# Mutating an antibody Fv against a streptococcal MGA domain protein

The target is the M protein trans-acting positive regulator (MGA) HTH domain protein from Streptococcus ictaluri.

Target sequence (residues cited without a prefix): MKIDHLMTKDRSAQYQMMRSLHKVKNGLALKDLMTQLKLSKVTLIKYIDQLNHLFKDKEIVACLSSDEDSLYLEMSTYLSWTSIQSLLLEDSLSYQNE

Starting Fv (heavy chain H: and light chain L:, each numbered sequentially): VH: EVQLVESGGGLMRPGGSLKLSCAASGFTFSDYDFSWVRQTPEKRLEWVAYIFSRNGNKYYADTEKGRFTISRDNAKNTLYLQLSSLKIEDTAMYYCVRLITDDVPTEYWGQGTSVTVSS VL: DIKMTQSPSSMYASLGERVTFTCKASQDVDDNVSWFQQRPGKSPKTLIYRADELLDGVPSRFSGSGSGQDYSLTISSLEYEDMGVYFCLQGRRLPFTFGGGTKLELK

Here is the predicted structure of the unmutated complex.
Amino acid sequence: MKIDHLMTKDRSAQYQMMRSLHKVKNGLALKDLMTQLKLSKVTLIKYIDQLNHLFKDKEIVACLSSDEDSLYLEMSTYLSWTSIQSLLLEDSLSYQNE
Amino acid sequence: EVQLVESGGGLMRPGGSLKLSCAASGFTFSDYDFSWVRQTPEKRLEWVAYIFSRNGNKYYADTEKGRFTISRDNAKNTLYLQLSSLKIEDTAMYYCVRLITDDVPTEYWGQGTSVTVSS
Amino acid sequence: DIKMTQSPSSMYASLGERVTFTCKASQDVDDNVSWFQQRPGKSPKTLIYRADELLDGVPSRFSGSGSGQDYSLTISSLEYEDMGVYFCLQGRRLPFTFGGGTKLELK
Repeated sequence: MKIDHLMTKDRSAQYQMMRSLHKVKNGLALKDLMTQLKLSKVTLIKYIDQLNHLFKDKEIVACLSSDEDSLYLEMSTYLSWTSIQSLLLEDSLSYQNE
Repeated sequence: EVQLVESGGGLMRPGGSLKLSCAASGFTFSDYDFSWVRQTPEKRLEWVAYIFSRNGNKYYADTEKGRFTISRDNAKNTLYLQLSSLKIEDTAMYYCVRLITDDVPTEYWGQGTSVTVSS
Repeated sequence: DIKMTQSPSSMYASLGERVTFTCKASQDVDDNVSWFQQRPGKSPKTLIYRADELLDGVPSRFSGSGSGQDYSLTISSLEYEDMGVYFCLQGRRLPFTFGGGTKLELK
């Protein structure tokens, strides 16, 4: 995944989280995501909140939501995966150029 | 088969309210996102609202969003659009749209229900 | 709001011709463009989403392309049932916005 090498550490993890959720229909267990990404629950929740805030700020029709045990990604059907990649890359490049 | 039937349109005066319904059949209603799209007398298409299937999150074209409300009743297989504070510019044919899923890349549009706002 | 500009507003073509519709966005929409057909007297029908993804049941003579601000819908060989108005929609940012449409008439 060449694009995730151009991201900050946090955005690379968020990109991998989004990619994993995008591949499945019925969400992923929170514990499985924590294991796959090597994240604490606190960090996973932080990343979810950061992503939802980013979607709102950019007026993108997408959201992450969870129940007791699982995390789900909903994206409008008009929204392409390419735009998620671009969003996360663009934000990472701005951050790196402080 | 898949059917989407809009109803509840009519002739209204400015400032009035109207609730549109979209009765769905032939598929598992709760699995799908829905949208309302309208077509003006000048034949322009305007997106109105979007509702997600899982969490019911709602999005609107109108930045004030207080005039229109999209909702769904999964038990009745029905999508709604509440129109309030109607303006002449709201005159249009209103379409219910069942959006695609990755497994079912087919989109369905109803036949529409007509709303006319005039003084 | 992102403006979607379609020109010309109408065009004429003969059966069997290659026809291309264009849609220009006022800013990058990053492949978040869908294409719709409305045949005379009918509800709109979605042909393509996300720039180039053909929906099930749409004839293979339809294709989409483009990137950034510039998008196209192509009919490789025009058929009689293709008469109607073609619209584009951007889904990159709220509110979702349609182009004004291009009417296709047969010669």

All structures and binding effects described here are computed rather than measured.

## L:p.Leu94Thr

The predicted verdict on L:p.Leu94Thr is neutral. In CDR-L3, threonine keeps the backbone hydrogen bond with target Glu59 and adds another, but gives up leucine's packing against Glu59 and Val61. H:Tyr50 now meets Val61, perhaps compensating. The starting design remains the current lead.

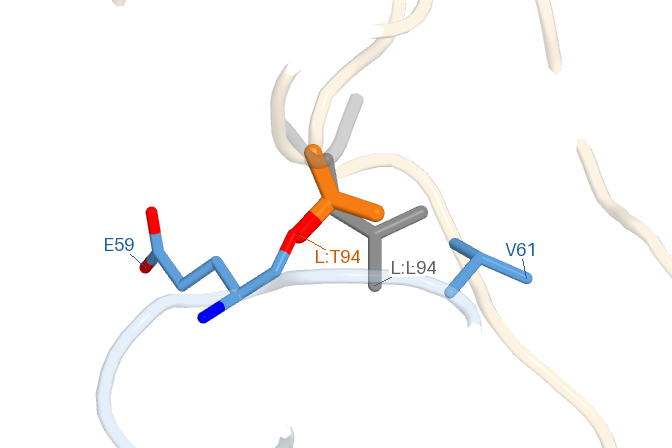
L:p.Leu94Thr beside Glu59 and Val61, with the old side chain gray, the new one orange and target residues blue. Dashes in these pictures mark polar contacts in a single prediction; the description keeps to bonds found in a majority of the models.

## H:p.Tyr50Leu

Per the model, H:p.Tyr50Leu probably does not alter affinity. The CDR-H2 tyrosine rests on target Ser76 and hydrogen-bonds to the Thr77 backbone, whereas leucine only grazes Val61. New packing elsewhere, on Ser65 and Tyr78, may offset the loss. Tyrosine stays.

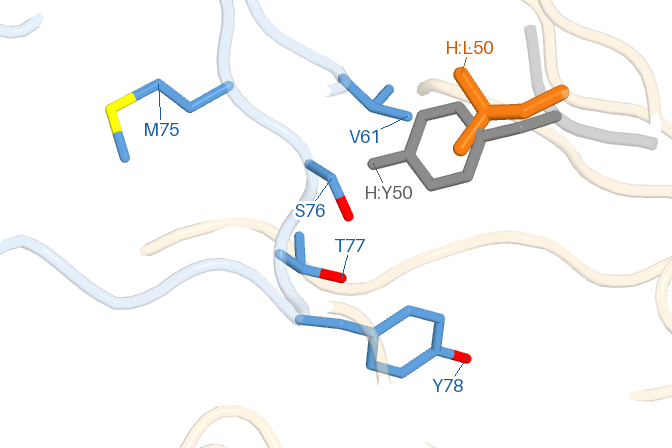
H:p.Tyr50Leu with target Val61, Ser76, Thr77 and Tyr78.

## L:p.Arg93Pro

Following L:p.Arg93Pro, the Fv is predicted to bind about as strongly as before. The CDR-L3 arginine lies against target Glu59, while proline merely brushes Lys58 and Glu59, suggesting that this packing contributes little. The current lead is unchanged.

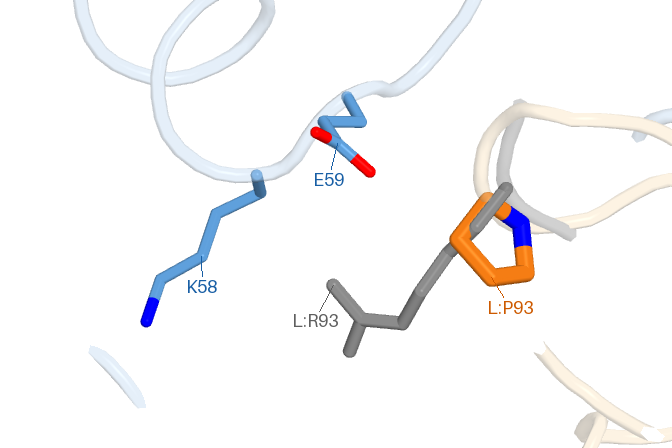
L:p.Arg93Pro with target Lys58 and Glu59.

## L:p.Arg92Leu

The modelled interface for L:p.Arg92Leu is likely better than that of the current lead. Both residues at this CDR-L3 position only skim target Glu59, Ile60, Leu79 and Ser83. Nearby, L:Asp30 trades a hydrogen bond to Ser80 for one to Ser83. The direct contacts do not explain the gain, though leucine may suit the nonpolar Ile60 and Leu79 better than a charge does. The mutation is carried forward.

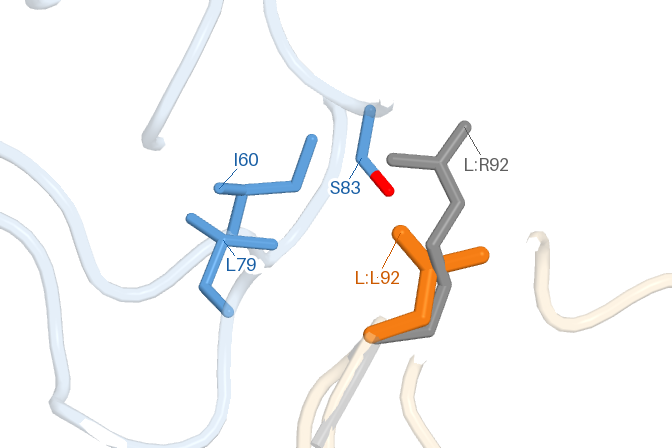
L:p.Arg92Leu with target Ile60, Leu79 and Ser83.

## H:p.Leu99Phe

For H:p.Leu99Phe, the computed verdict is neutral. The larger CDR-H3 side chain settles against target Thr77 and Tyr78, which leucine hardly reaches. Added contact does not always bring an advantage, and leucine stays.

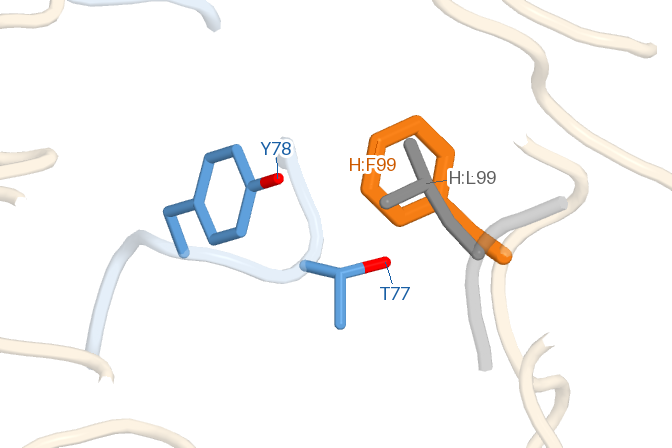
H:p.Leu99Phe with target Thr77 and Tyr78.

## H:p.Asp103Tyr

According to the model, H:p.Asp103Tyr probably leaves affinity unchanged. A CDR-H3 salt bridge with target Lys25 gives way to a glancing contact. The bridge may be worth little, as is common when water competes for the charges. Aspartate is retained.

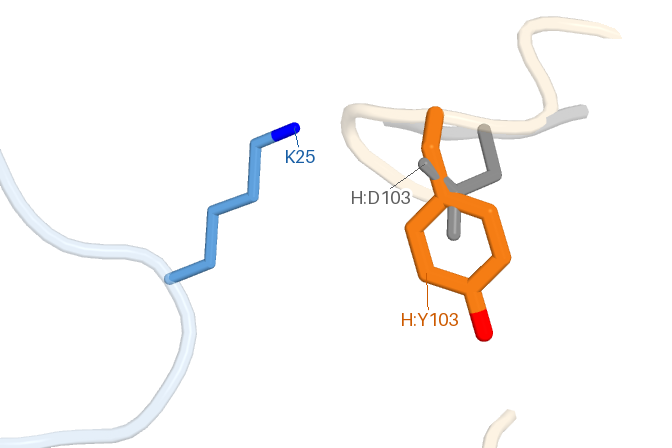
H:p.Asp103Tyr with target Lys25.

## H:p.Phe52Leu

With H:p.Phe52Leu, the Fv is expected to bind more strongly. In CDR-H2, phenylalanine spans target Val61, Cys63, Glu74, Met75 and Ser76, while leucine keeps only Glu74. Lost contacts do not explain an improvement, but the rigid ring may fit awkwardly against these strands. This mutant becomes the current lead.

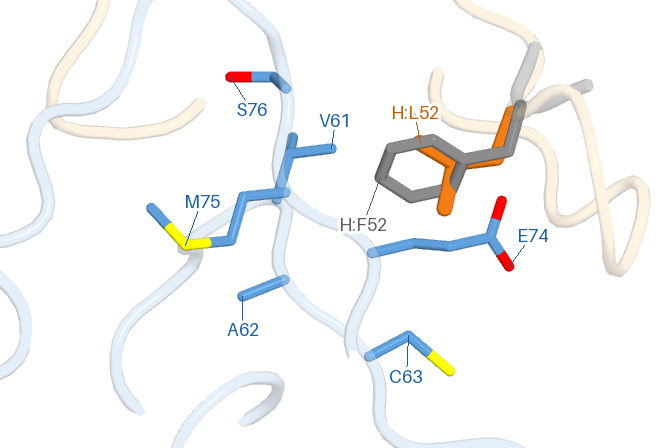
H:p.Phe52Leu with target Val61, Cys63, Glu74, Met75 and Ser76.

## H:p.Asp33Ser/H:p.Tyr50Ser/L:p.Gly91Trp

The predicted interface for H:p.Asp33Ser/H:p.Tyr50Ser/L:p.Gly91Trp is likely worse than the current lead's. H:Ser33 removes a CDR-H1 negative charge near target Glu74, but H:Ser50 loses hold of Ser76, Thr77 and Tyr78. In CDR-L3, L:Trp91 presses on Tyr78, which glycine scarcely meets. Lost contacts or added bulk may outweigh the relief of repulsion. None of the three is kept.

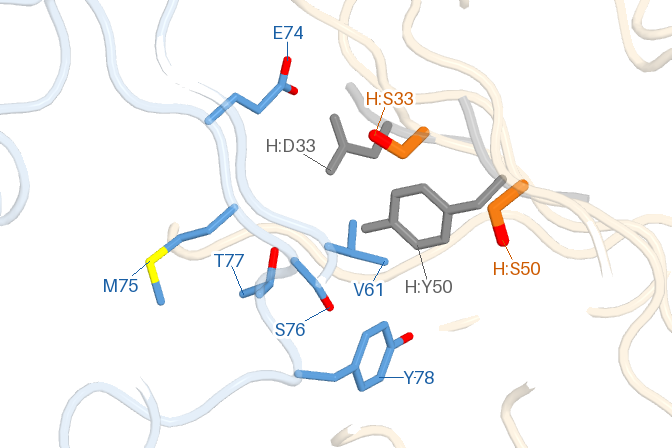
H:p.Asp33Ser/H:p.Tyr50Ser with target Glu74, Ser76, Thr77 and Tyr78.

## L:p.Leu94Thr

Tried on the updated lead, L:p.Leu94Thr again draws a neutral prediction. It exchanges packing on target Glu59 and Val61 for a hydrogen bond to the Glu59 backbone, and H:Tyr50 again picks up Val61. The current lead stands.

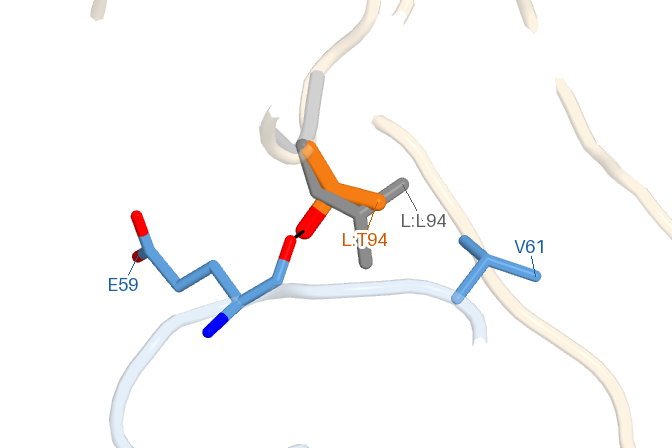
L:p.Leu94Thr with target Glu59 and Val61.

## H:p.Tyr50Lys/H:p.Asp103Ile/L:p.Phe96Tyr

Per the model, H:p.Tyr50Lys/H:p.Asp103Ile/L:p.Phe96Tyr probably lowers affinity sharply. Beforehand, H:Tyr50 and the CDR-L3 residue L:Phe96 both contact target Tyr78, and H:Asp103 pairs with Lys25. The mutant cannot be placed reliably on the target, so its contacts are unknown. Burying a charge or hydroxyl near Tyr78 is one possible cost. The mutant is dropped.

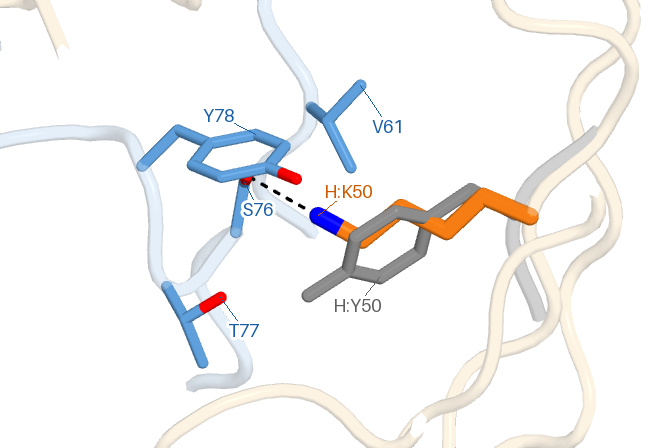
H:p.Tyr50Lys with target Val61, Ser76, Thr77 and Tyr78.

## H:p.Asn55Ser/L:p.Asn32Ser/L:p.Leu94Thr

Following H:p.Asn55Ser/L:p.Asn32Ser/L:p.Leu94Thr, predicted binding is stronger. In CDR-H2, H:Ser55 leaves target Ser65 and adds a hydrogen bond to Glu74, as does the H:Ser53 backbone. In CDR-L1, L:Ser32 gives up packing on Leu79 but preserves the bonds to Ser80 and Ser83. L:Thr94 keeps its backbone bond with Glu59, while H:Tyr50 and H:Leu52 take over its contact with Val61.

Since L:p.Leu94Thr alone is neutral, the serines or the combination probably matter, perhaps by surrounding the Glu74 carboxylate with more donors. All three are carried forward.

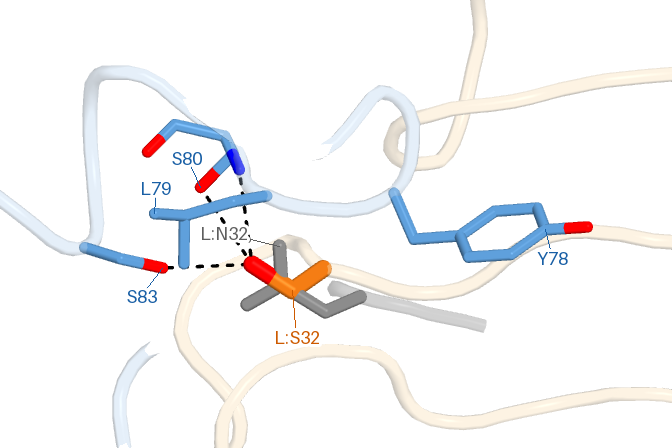
L:p.Asn32Ser with target Tyr78, Leu79, Ser80 and Ser83.

## H:p.Leu52Asp/H:p.Tyr59Asn/H:p.Asp103Glu

The computed interface for H:p.Leu52Asp/H:p.Tyr59Asn/H:p.Asp103Glu is likely far worse than the current lead's. H:Asp52 loses target Val61 and sets a negative charge beside Glu74, while hydrogen bonds from H:Tyr50 and H:Ser53 disappear. H:Asn59 still meets Val61, and H:Glu103 rests on Lys25. Repulsion is a plausible cause, though it is not tested alone. The mutant is discarded.

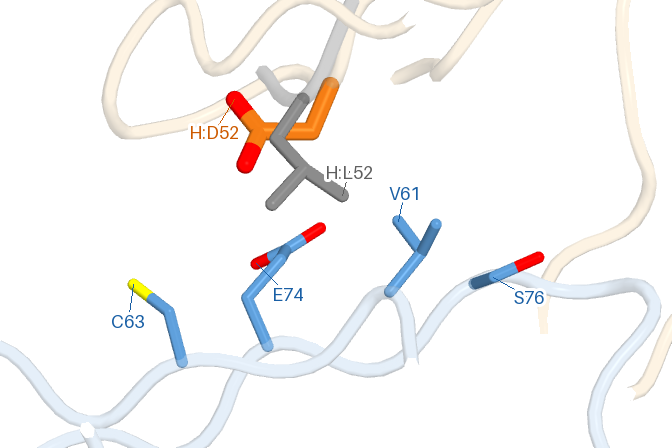
H:p.Leu52Asp with target Val61, Cys63, Glu74 and Ser76.

## H:p.Ser53Gly

The modelled verdict on H:p.Ser53Gly is neutral. This CDR-H2 position bonds to target Glu74 through its backbone, which glycine also does, so the side chain seems dispensable. Serine stays.

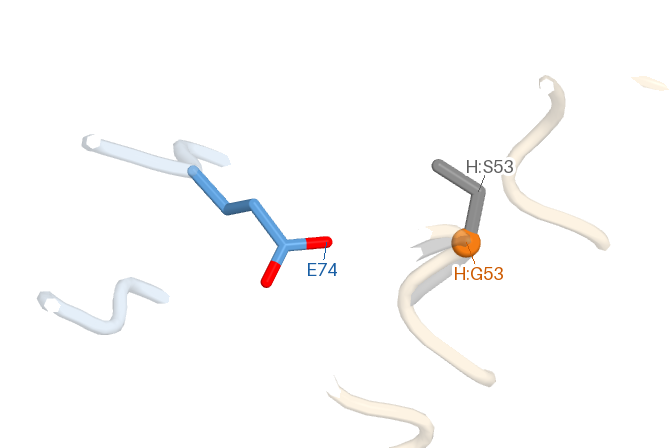
H:p.Ser53Gly with target Glu74.

## L:p.Asp31Tyr/L:p.Gly91Asp/L:p.Phe96Arg

The model suggests that L:p.Asp31Tyr/L:p.Gly91Asp/L:p.Phe96Arg probably reduces affinity. In CDR-L1, L:Tyr31 forfeits a hydrogen bond to target Thr82. L:Asp91 lies against Tyr78, and L:Arg96 loses phenylalanine's packing on Val61 and Tyr78. Charges may suit this largely nonpolar patch poorly, but the three effects cannot be separated. The current lead is retained.

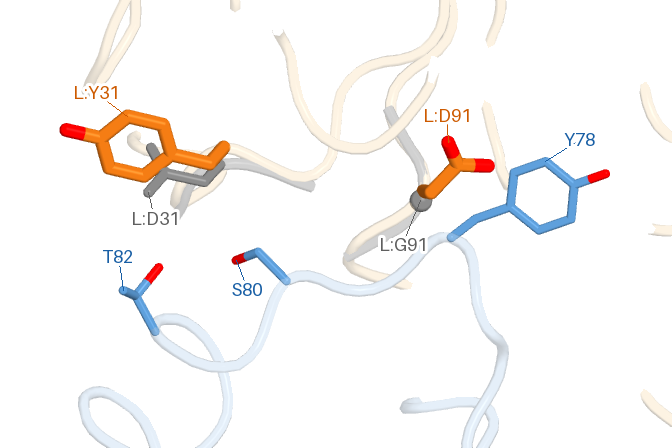
L:p.Asp31Tyr/L:p.Gly91Asp with target Tyr78, Ser80 and Thr82.

## H:p.Arg54Lys/H:p.Glu107Met/L:p.Gly91Ser

After H:p.Arg54Lys/H:p.Glu107Met/L:p.Gly91Ser, the Fv is predicted to bind far more weakly. H:Lys54 preserves arginine's CDR-H2 contacts with target Tyr72 and Glu74. H:Met107, in CDR-H3, and L:Ser91 both close in on Tyr78, the serine bonding to its backbone. Meanwhile, L:Asp30 and L:Asp31 lose hydrogen bonds to Ser83 and Thr82, respectively. Crowding at Tyr78 may shift the target away from CDR-L1. None of these mutations is kept.

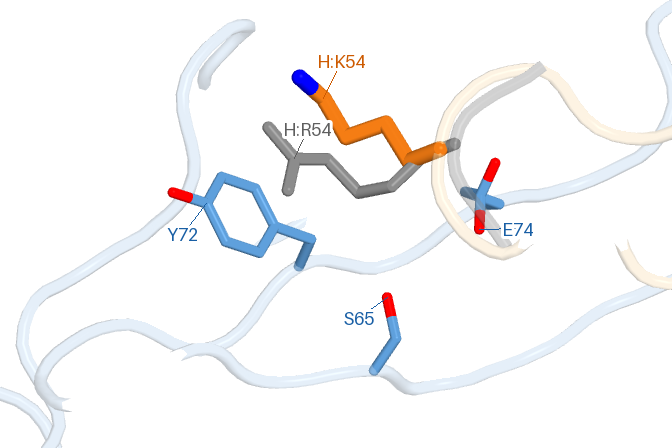
H:p.Arg54Lys with target Ser65, Tyr72 and Glu74.

## The final design

The best design carries H:p.Phe52Leu/H:p.Asn55Ser/L:p.Asn32Ser/L:p.Arg92Leu/L:p.Leu94Thr. It is predicted to be far better than the start, with a confidently modelled interface.

Final Fv: VH: EVQLVESGGGLMRPGGSLKLSCAASGFTFSDYDFSWVRQTPEKRLEWVAYILSRSGNKYYADTEKGRFTISRDNAKNTLYLQLSSLKIEDTAMYYCVRLITDDVPTEYWGQGTSVTVSS VL: DIKMTQSPSSMYASLGERVTFTCKASQDVDDSVSWFQQRPGKSPKTLIYRADELLDGVPSRFSGSGSGQDYSLTISSLEYEDMGVYFCLQGLRTPFTFGGGTKLELK

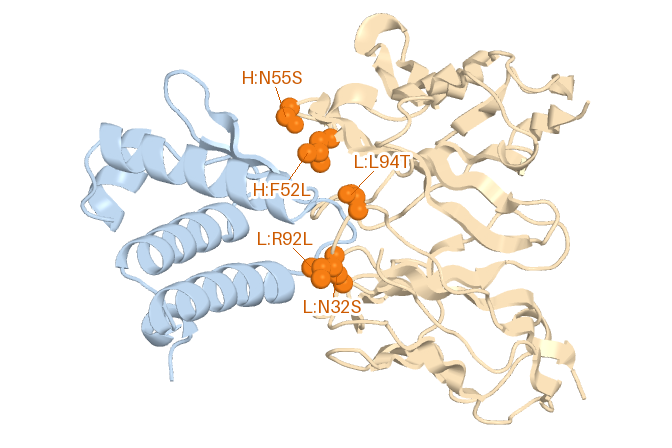
The final complex, with the target pale blue, the binder pale orange and the mutated side chains as orange spheres.

## What this target wants from a binder

At target Glu74, the predictions favor hydrogen bonds from the backbone of H:Ser53, H:Arg54 and H:Ser55, supported by a small polar side chain at H:55. At H:52 they prefer leucine to phenylalanine, and an acid there appears risky.

Around target Val61 and Tyr78, the favored design offers aromatic and aliphatic surfaces, including H:Tyr50, L:Leu89 and L:Phe96. Leucine is tolerated at H:50 and preferred to arginine at L:92. Target Ser80, Thr82 and Ser83 take short polar partners at L:30 to L:32, while Glu59 pairs with the backbone of either leucine or threonine at L:94.

The predictions caution against adding charges near Tyr78 or replacing L:Gly91, although both warnings rest on combined mutations. They give little reward for extra bulk at H:99 or for the salt bridge from H:103 to target Lys25.